A surface built from helices, with nonpolar side chains set among charged and polar ones, poses a double problem: a binder must cover the former without depriving the latter of hydrogen-bond partners. The target here, a bacterial plasmid stabilization protein, presented such a surface to a nanobody. All structures and binding outcomes below were predicted by computation, not measured.

Target sequence: MTPISILHEAEIELWEAVQFYENRCAGLGLDFEREIKAAIELIQRSPGRWPLRKDGTRRYLIHRFPYFVVYLIHKGHVWIIAFAHCRRKPGYWSGRARRAEPRRRRRRE

Starting nanobody: QLQLVESGGGLVQAGGSMRLSCAASRNIGRMFVGWHRQAPGKQRELVAKIIDDETHYADSVKGRFTISRDNTKNTVYLQMNSLKVEDTAVYYCAAFDVRSLRLYWGQGTQVTVSS

Here is the predicted structure of the unmutated complex.
């Protein structure tokens, strides 16, 4: 499986979404967790399957929930940079790609 | 796995103070933690959370409630001051493990604010 990491801002978004759904209806947050974990596994198995967009990201639409998994591939490593609600402004994650490249950050120190 | 046990709830008069504690069965220093509450007939709502070292509060409790953690004791606290009858609820501790992507809840502790 391809190595995968989740950017800190995406971890926060995931937690907020899980809490939102669980607060709405008991068990719904667990359903959302399950869908997200399944999506991550699919991305790990075939990271290049979903179209590369102009901003260098790829997006996977969650079937049961109005969320995208926004990710990029850098040097054989998958970085999840957002769990984005479909109504959010597209590209709001645009500054996050730099933090997903720690080898570049380390070299620039 | 991870067990969260709340304590410190009870009856308090309006205007009073109370401190809730949430003891975790293992180290939670890398987890996102928070307090939620559920009043009778209402949905569970976020009260306060810690992400890294930053605290966040619901508008209804800002300036009155303070969340903190002591990682040496694996404990999360909620200091509640200037309590109002509207604060009456079952209070739940929550922890989110970013490695397993799993949300854990405590059993809850009742807080009752009398007028």
């Amino acid at each position: 499986m391809t190595p995968i990491s989740i950017l800190h801002e995406a971890e926060i978004e995931l937690w907020e979404a899980v809490q939102f759904y669980e607060n709405r209806c008991a068990g719904l947050g667990l359903d959302f967790e399950r869908e997200i974990k399944a999506a991550i596994e699919l991305i790990q198995r075939s990271p290049g399957r979903w179209p590369l967009r102009k901003d260098g990201t790829r997006r996977y639409l969650i079937h049961r929930f109005p969320y995208f998994v926004v990710y990029l591939i850098h040097k054989g490593h998958v970085w999840i940079i957002a769990f984005a609600h479909c109504r959010r402004k597209p590209g709001y994650w645009s500054g996050r790609a730099r933090r997903a490249e720690p080898r570049r950050r380390r070299r620039r120190e | 796995q991870l067990q969260l046990v709340e304590s410190g709830g009870g009856l308090v008069q309006a205007g009073g103070s109370m401190r809730l504690s949430c003891a975790a069965s293992r180290n939670i220093g890398r987890m996102f933690v928070g307090w939620h509450r559920q009043a009778p007939g209402k949905q569970r709502e976020l009260v306060a959370k810690i992400i890294d070292d930053e605290t966040h509060y619901a508008d209804s409790v800002k300036g009155r409630f303070t969340i903190s953690r002591d990682n040496t004791k694996n404990t999360v606290y909620l200091q509640m001051n200037s309590l109002k009858v509207e604060d009456t609820a079952v209070y739940y501790c929550a922890a989110f493990d970013v490695r397993s992507l799993r949300l854990y809840w405590g059993q809850g502790t009742q807080v009752t604010v009398s007028s």

Residues are numbered sequentially along each chain, not by an antibody scheme. Each step made one substitution in the incumbent, the best design up to that point.

The first step put phenylalanine in place of Val98, a CDR3 residue that rested against the target's Glu11. In its presence, predicted binding appeared greatly diminished. The complex could not be modelled with confidence, so any explanation is tentative, but the ring may have been too bulky.

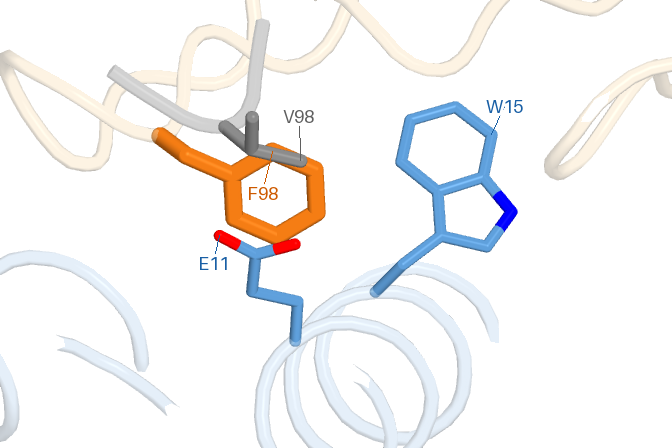
Phenylalanine (orange) in place of the binder's Val98 (gray), with target Glu11 and Trp15 (blue). Only one of the repeated predictions is pictured each time, with dashes for its possible hydrogen bonds; the text counts only contacts that most of the models share.

In CDR1, Phe32 lay against the target's His8, Glu11, Ile12 and Trp15. Tyrosine in its place was predicted to disfavor complex formation strongly. No reliable binding orientation emerged, perhaps because the added hydroxyl lacked room among those neighbors.

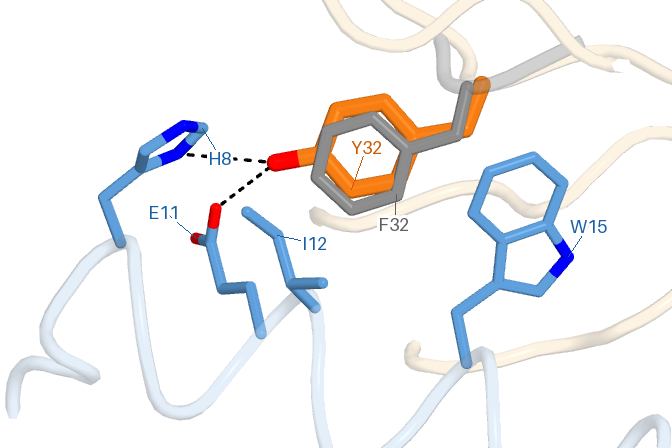
Tyrosine in place of Phe32, with target His8, Glu11, Ile12 and Trp15.

Next came asparagine in place of Leu101, which reached from CDR3 to the target's Ile6, Leu14 and Lys37. Computed binding with asparagine worsened sharply, and the nanobody's placement became uncertain. A small polar amide was probably a poor match for these aliphatic surroundings.

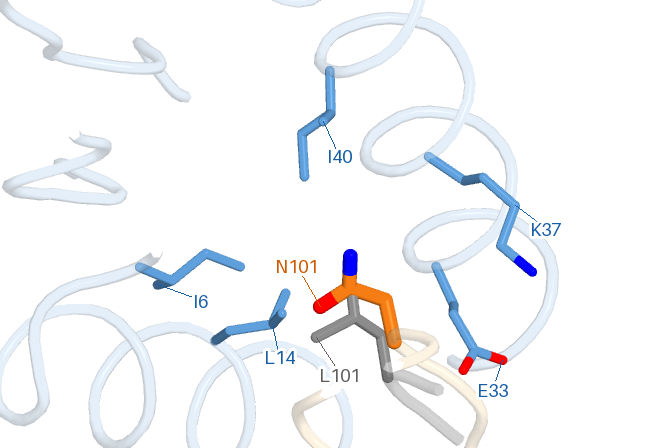
Asparagine in place of Leu101, with target Ile6, Leu14, Glu33, Lys37 and Ile40.

Alanine was then tried in place of Ile51, a CDR2 residue packed against the target's Ile12 and Trp15. With this substitution, predicted binding suffered badly. There was no dependable model of the complex, but a lone methyl group presumably left much of that nonpolar patch uncovered.

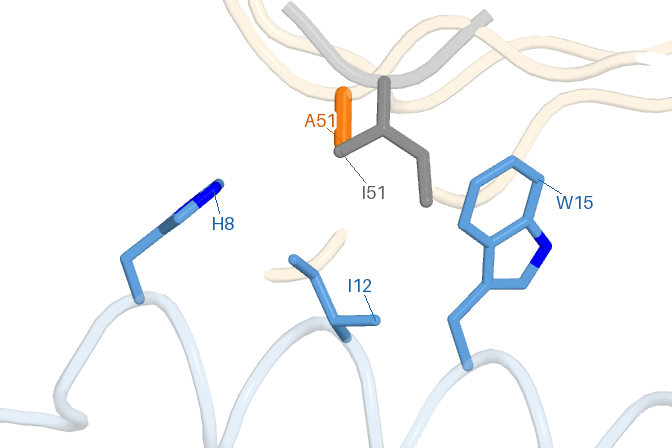
Alanine in place of Ile51, with target His8, Ile12 and Trp15.

Phenylalanine in place of Ile51 offered the same target pair, Ile12 and Trp15, an aromatic ring. Benchmarked against the incumbent, this variant ranked far lower for predicted binding and had no well-defined bound arrangement. With both smaller and larger side chains disfavored, shape seemed to matter as well as hydrophobicity.

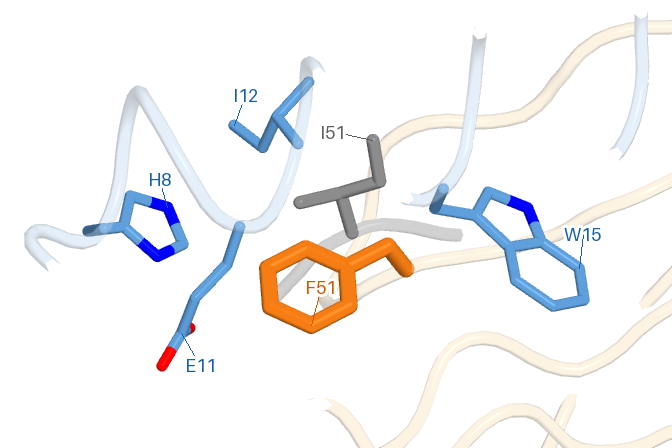
Phenylalanine in place of Ile51, with target His8, Glu11, Ile12 and Trp15.

The following step put tyrosine in place of Phe96, whose CDR3 ring covered the target's Leu14 and Trp15. In the presence of tyrosine, modelled binding appeared diminished. The new contacts could not be established, though burying a hydroxyl without a partner would be a plausible cost.

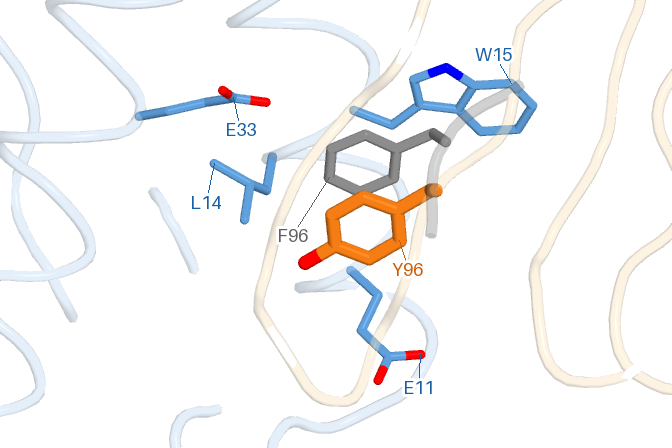
Tyrosine in place of Phe96, with target Glu11, Leu14, Trp15 and Glu33.

Tryptophan in place of Phe32 enlarged the ring facing the target's His8, Glu11, Ile12 and Trp15. By prediction, it strongly disfavored complex formation. No trustworthy complex resulted, and the indole may have exceeded the space available.

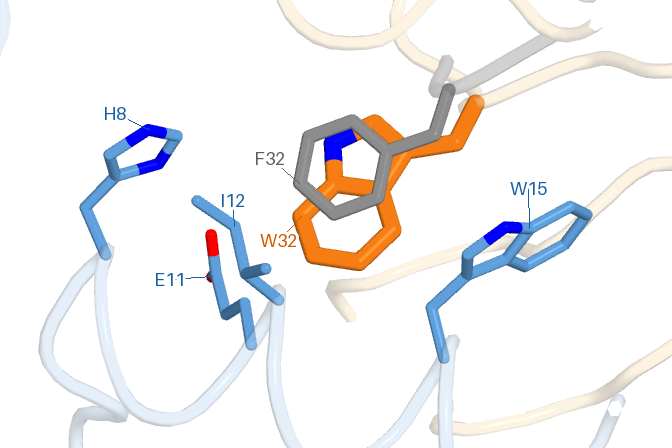
Tryptophan in place of Phe32, with target His8, Glu11, Ile12 and Trp15.

Histidine in place of Phe32 presented a smaller, polar ring to those same target residues. Predicted binding with histidine worsened greatly, again without a settled orientation. Together, the substitutions here suggested that aromaticity was not enough, and that phenylalanine's size and nonpolar character both counted.

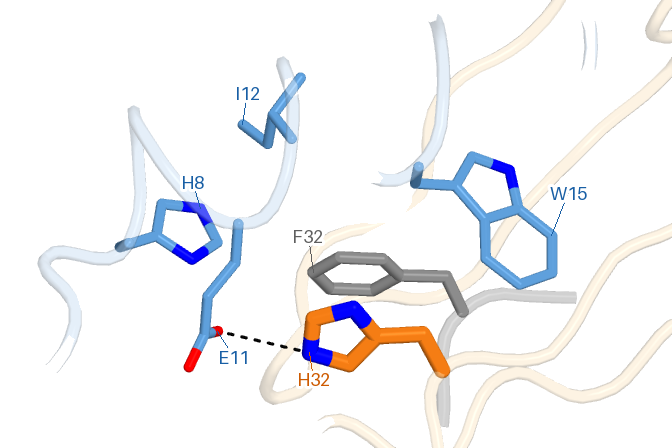
Histidine in place of Phe32, with target His8, Glu11, Ile12 and Trp15.

Isoleucine in place of Leu101 moved the branch point of the side chain touching the target's Ile6, Leu14 and Lys37. With this change, predicted binding improved greatly, and the variant became the incumbent. Ile101 gave up Ile6, kept Leu14 and Lys37, added packing against the target's Glu33 and Ile36, and made a backbone hydrogen bond to Lys37. Elsewhere, the binder's Phe96 and Leu103 gained contact with the target's Val18 and Gln19, respectively. Branching at the β carbon restricts the backbone while preserving hydrophobicity, and it may have seated the whole loop more closely.

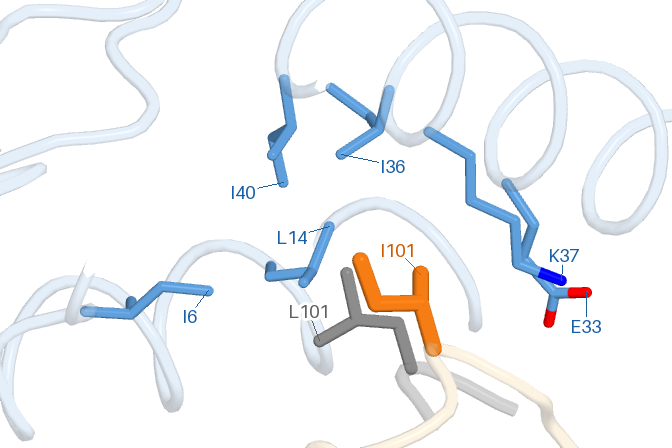
Isoleucine in place of Leu101, with target Ile6, Leu14, Glu33, Ile36, Lys37 and Ile40.

On this background, tryptophan went in place of Phe96, which now touched the target's Leu14, Trp15 and Val18. Against the incumbent, the variant ranked lower for computed binding. The indole kept those partners, but the binder's framework Gln43 no longer packed against target Arg24. As with tyrosine, the added bulk may have disturbed the fit.

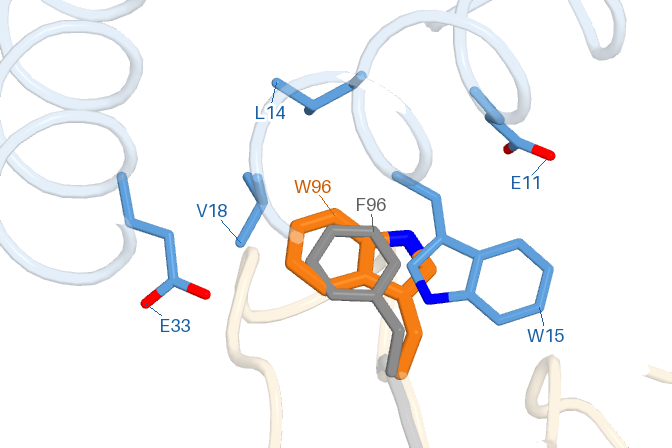
Tryptophan in place of Phe96, with target Glu11, Leu14, Trp15, Val18 and Glu33.

Tyrosine was introduced in place of Val98, beside the target's Glu11. In its presence, predicted binding appeared much diminished. Tyr98 still met Glu11, while the contact between binder Gln43 and target Arg24 was lost. Taken with the phenylalanine result, this suggested that large rings were poorly accommodated here.

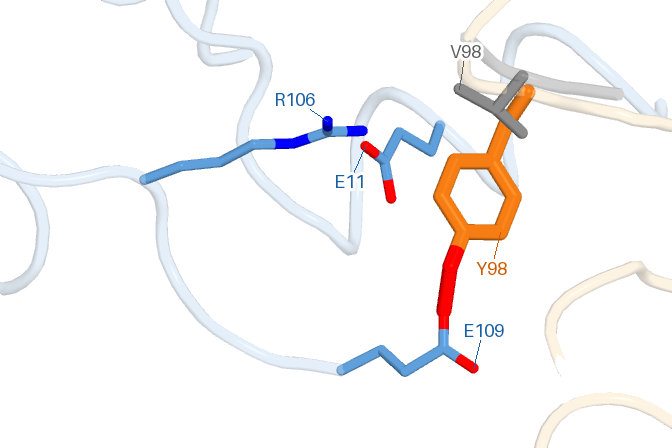
Tyrosine in place of Val98, with target Glu11, Arg106 and Glu109.

In CDR2, Asp52 formed a hydrogen bond with the target's His8. Asparagine in its place was predicted to disfavor complex formation. The hydrogen bond survived, although binder Gln43 again lost its packing on target Arg24. A charged carboxylate may have been a better partner for histidine than a neutral amide.

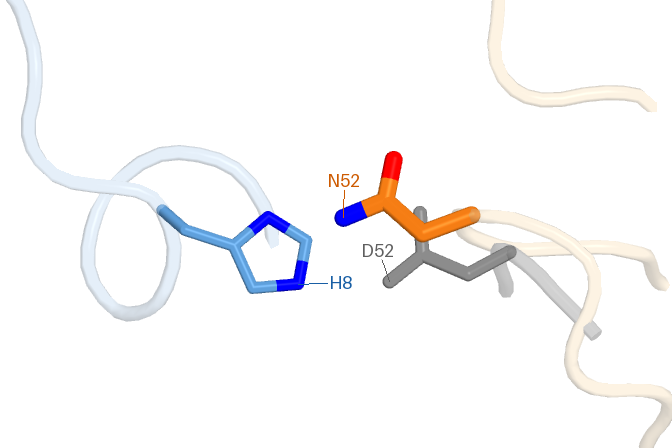
Asparagine in place of Asp52, with target His8.

Aspartate then went in place of Met31, a CDR1 residue with no lasting contact with the target. Computed binding with aspartate improved, and Asp31 joined Ile101 in the incumbent. The new residue made no consistent contact either, so the contacts did not explain the gain.

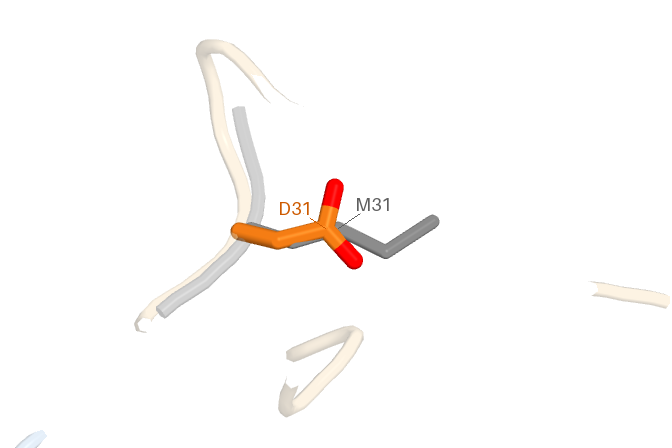
Aspartate in place of Met31, with no target residue near enough to be drawn.

Glutamine was tried in place of Leu103, a CDR3 residue that touched the target's Val18 and Gln19 and hydrogen-bonded to its Glu33 through the backbone. Predicted binding was essentially unaffected, and leucine stayed. Gln103 kept Val18 and the backbone bond but traded the Gln19 contact for a hydrogen bond to target Trp15, apparently an even exchange.

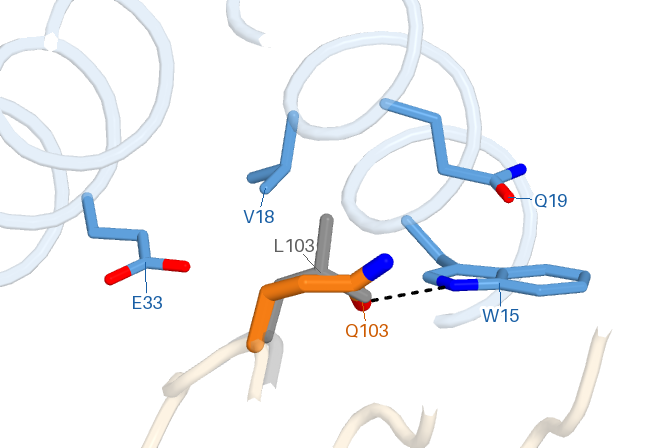
Glutamine in place of Leu103, with target Trp15, Val18, Gln19 and Glu33.

Next was arginine in place of Ser100, which made a backbone hydrogen bond from CDR3 to the target's Lys37. The variant ranked about equally with the incumbent for predicted binding and was not kept. The bond persisted, though binder Asp52 lost its packing against target His8. A position acting through its backbone probably depended little on its side chain.

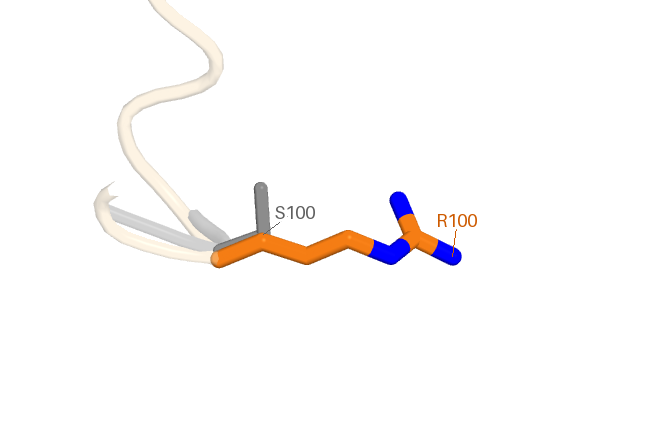
Arginine in place of Ser100, with no target residue near enough to be drawn.

Histidine went in place of Arg102, a CDR3 residue that only grazed the target's Leu30 and Glu33. In its presence, modelled binding appeared enhanced, and the substitution was carried forward. His102 both packed against Glu33 and hydrogen-bonded to it. The compact ring may have held a donor near the carboxylate more steadily than the flexible arginine had.

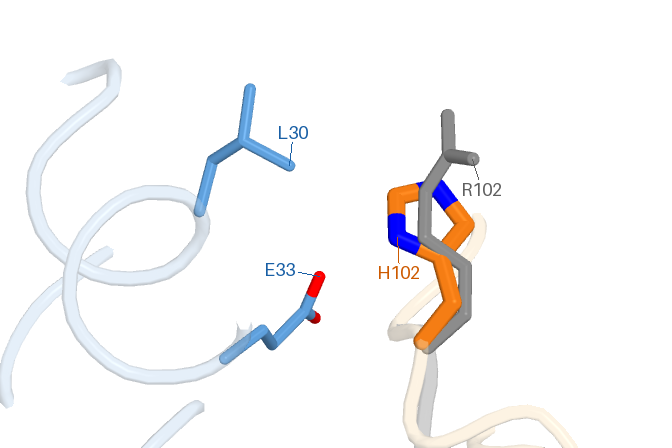
Histidine in place of Arg102, with target Leu30 and Glu33.

Valine in place of Ile50 shortened a CDR2 side chain in marginal contact with the target's Trp15. It was predicted to leave complex formation about unchanged, and the incumbent stood. Valine brushed Trp15 just as lightly, so the missing carbon had probably contributed little.

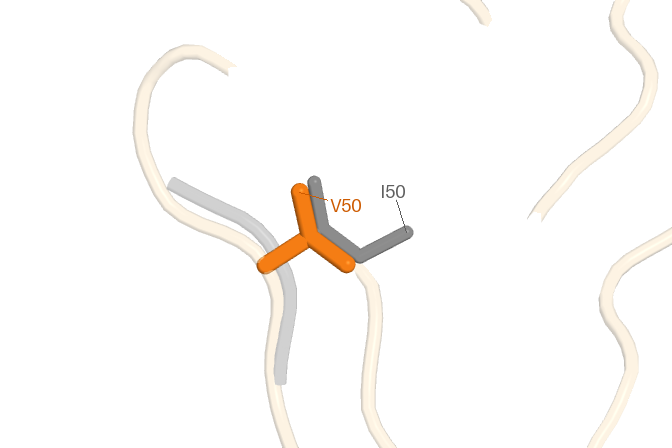
Valine in place of Ile50, with no target residue near enough to be drawn.

Tyrosine was then put in place of His102, the packing and hydrogen-bond partner of target Glu33. Predicted binding with tyrosine worsened, and histidine remained. Tyr102 leaned on the target's Leu30 instead, which apparently did not repay the loss of the Glu33 interactions.

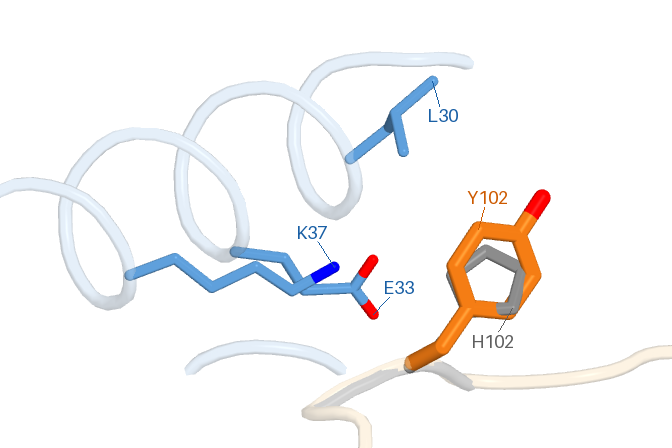
Tyrosine in place of His102, with target Leu30, Glu33 and Lys37.

Proline in place of Val98 set a cyclic residue where valine had met the target's Glu11. Computed binding was largely unaffected, and valine was retained. Proline preserved the contact, consistent with a position that accepted compact side chains but not large aromatic ones.

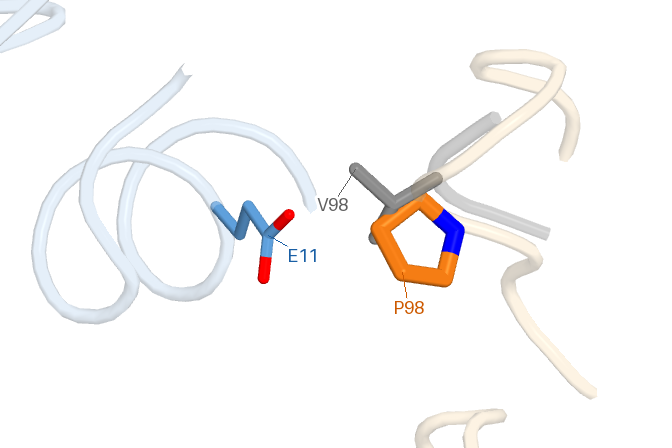
Proline in place of Val98, with target Glu11.

The best design overall carried aspartate in place of Met31, isoleucine in place of Leu101 and histidine in place of Arg102. Its predicted binding was far better than that of the starting nanobody, and its interface was modelled with confidence.

Final nanobody: QLQLVESGGGLVQAGGSMRLSCAASRNIGRDFVGWHRQAPGKQRELVAKIIDDETHYADSVKGRFTISRDNTKNTVYLQMNSLKVEDTAVYYCAAFDVRSIHLYWGQGTQVTVSS

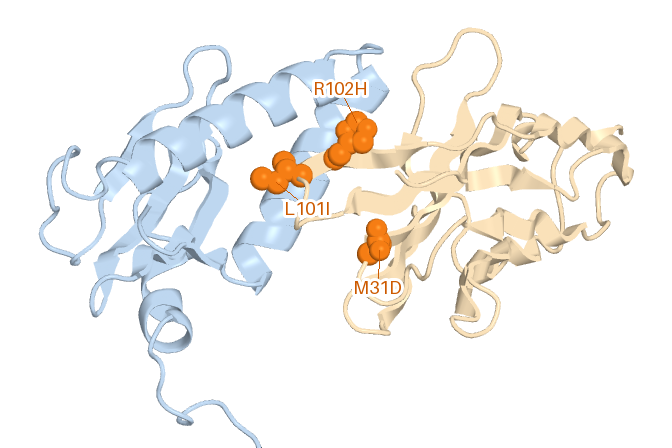
The final complex, with the target in pale blue, the binder in pale orange and the substituted side chains as orange spheres.

For this target, the predictions favored a closely fitted nonpolar core around its Ile12, Leu14, Trp15, Val18 and Ile36. The binder supplied that core best with phenylalanine at positions 32 and 96 and isoleucine at 51 and 101. Nearby, the preferred polar pairs were binder Asp52 with target His8, and binder His102 with target Glu33. Aspartate was also favored at binder position 31, without any steady contact to account for it.

The CDR3 backbone added hydrogen bonds to target Lys37 from positions 100 and 101, and to Glu33 from position 103. The binder's Lys49 formed a salt bridge with target Glu16, while its framework residues His36, Gln43, Arg44 and Trp105 met the target from Gln19 to Arg24, although neither Lys49 nor these framework positions were varied.

The predictions tolerated the substitutions tried at binder positions 50, 100 and 103, and either valine or proline at 98. They weighed against large aromatic rings at 98, larger or more polar rings at 32 and 96, shrinking or enlarging the side chain at 51, a polar amide at 101, removing the charge at 52, and giving up the hydrogen bond at 102.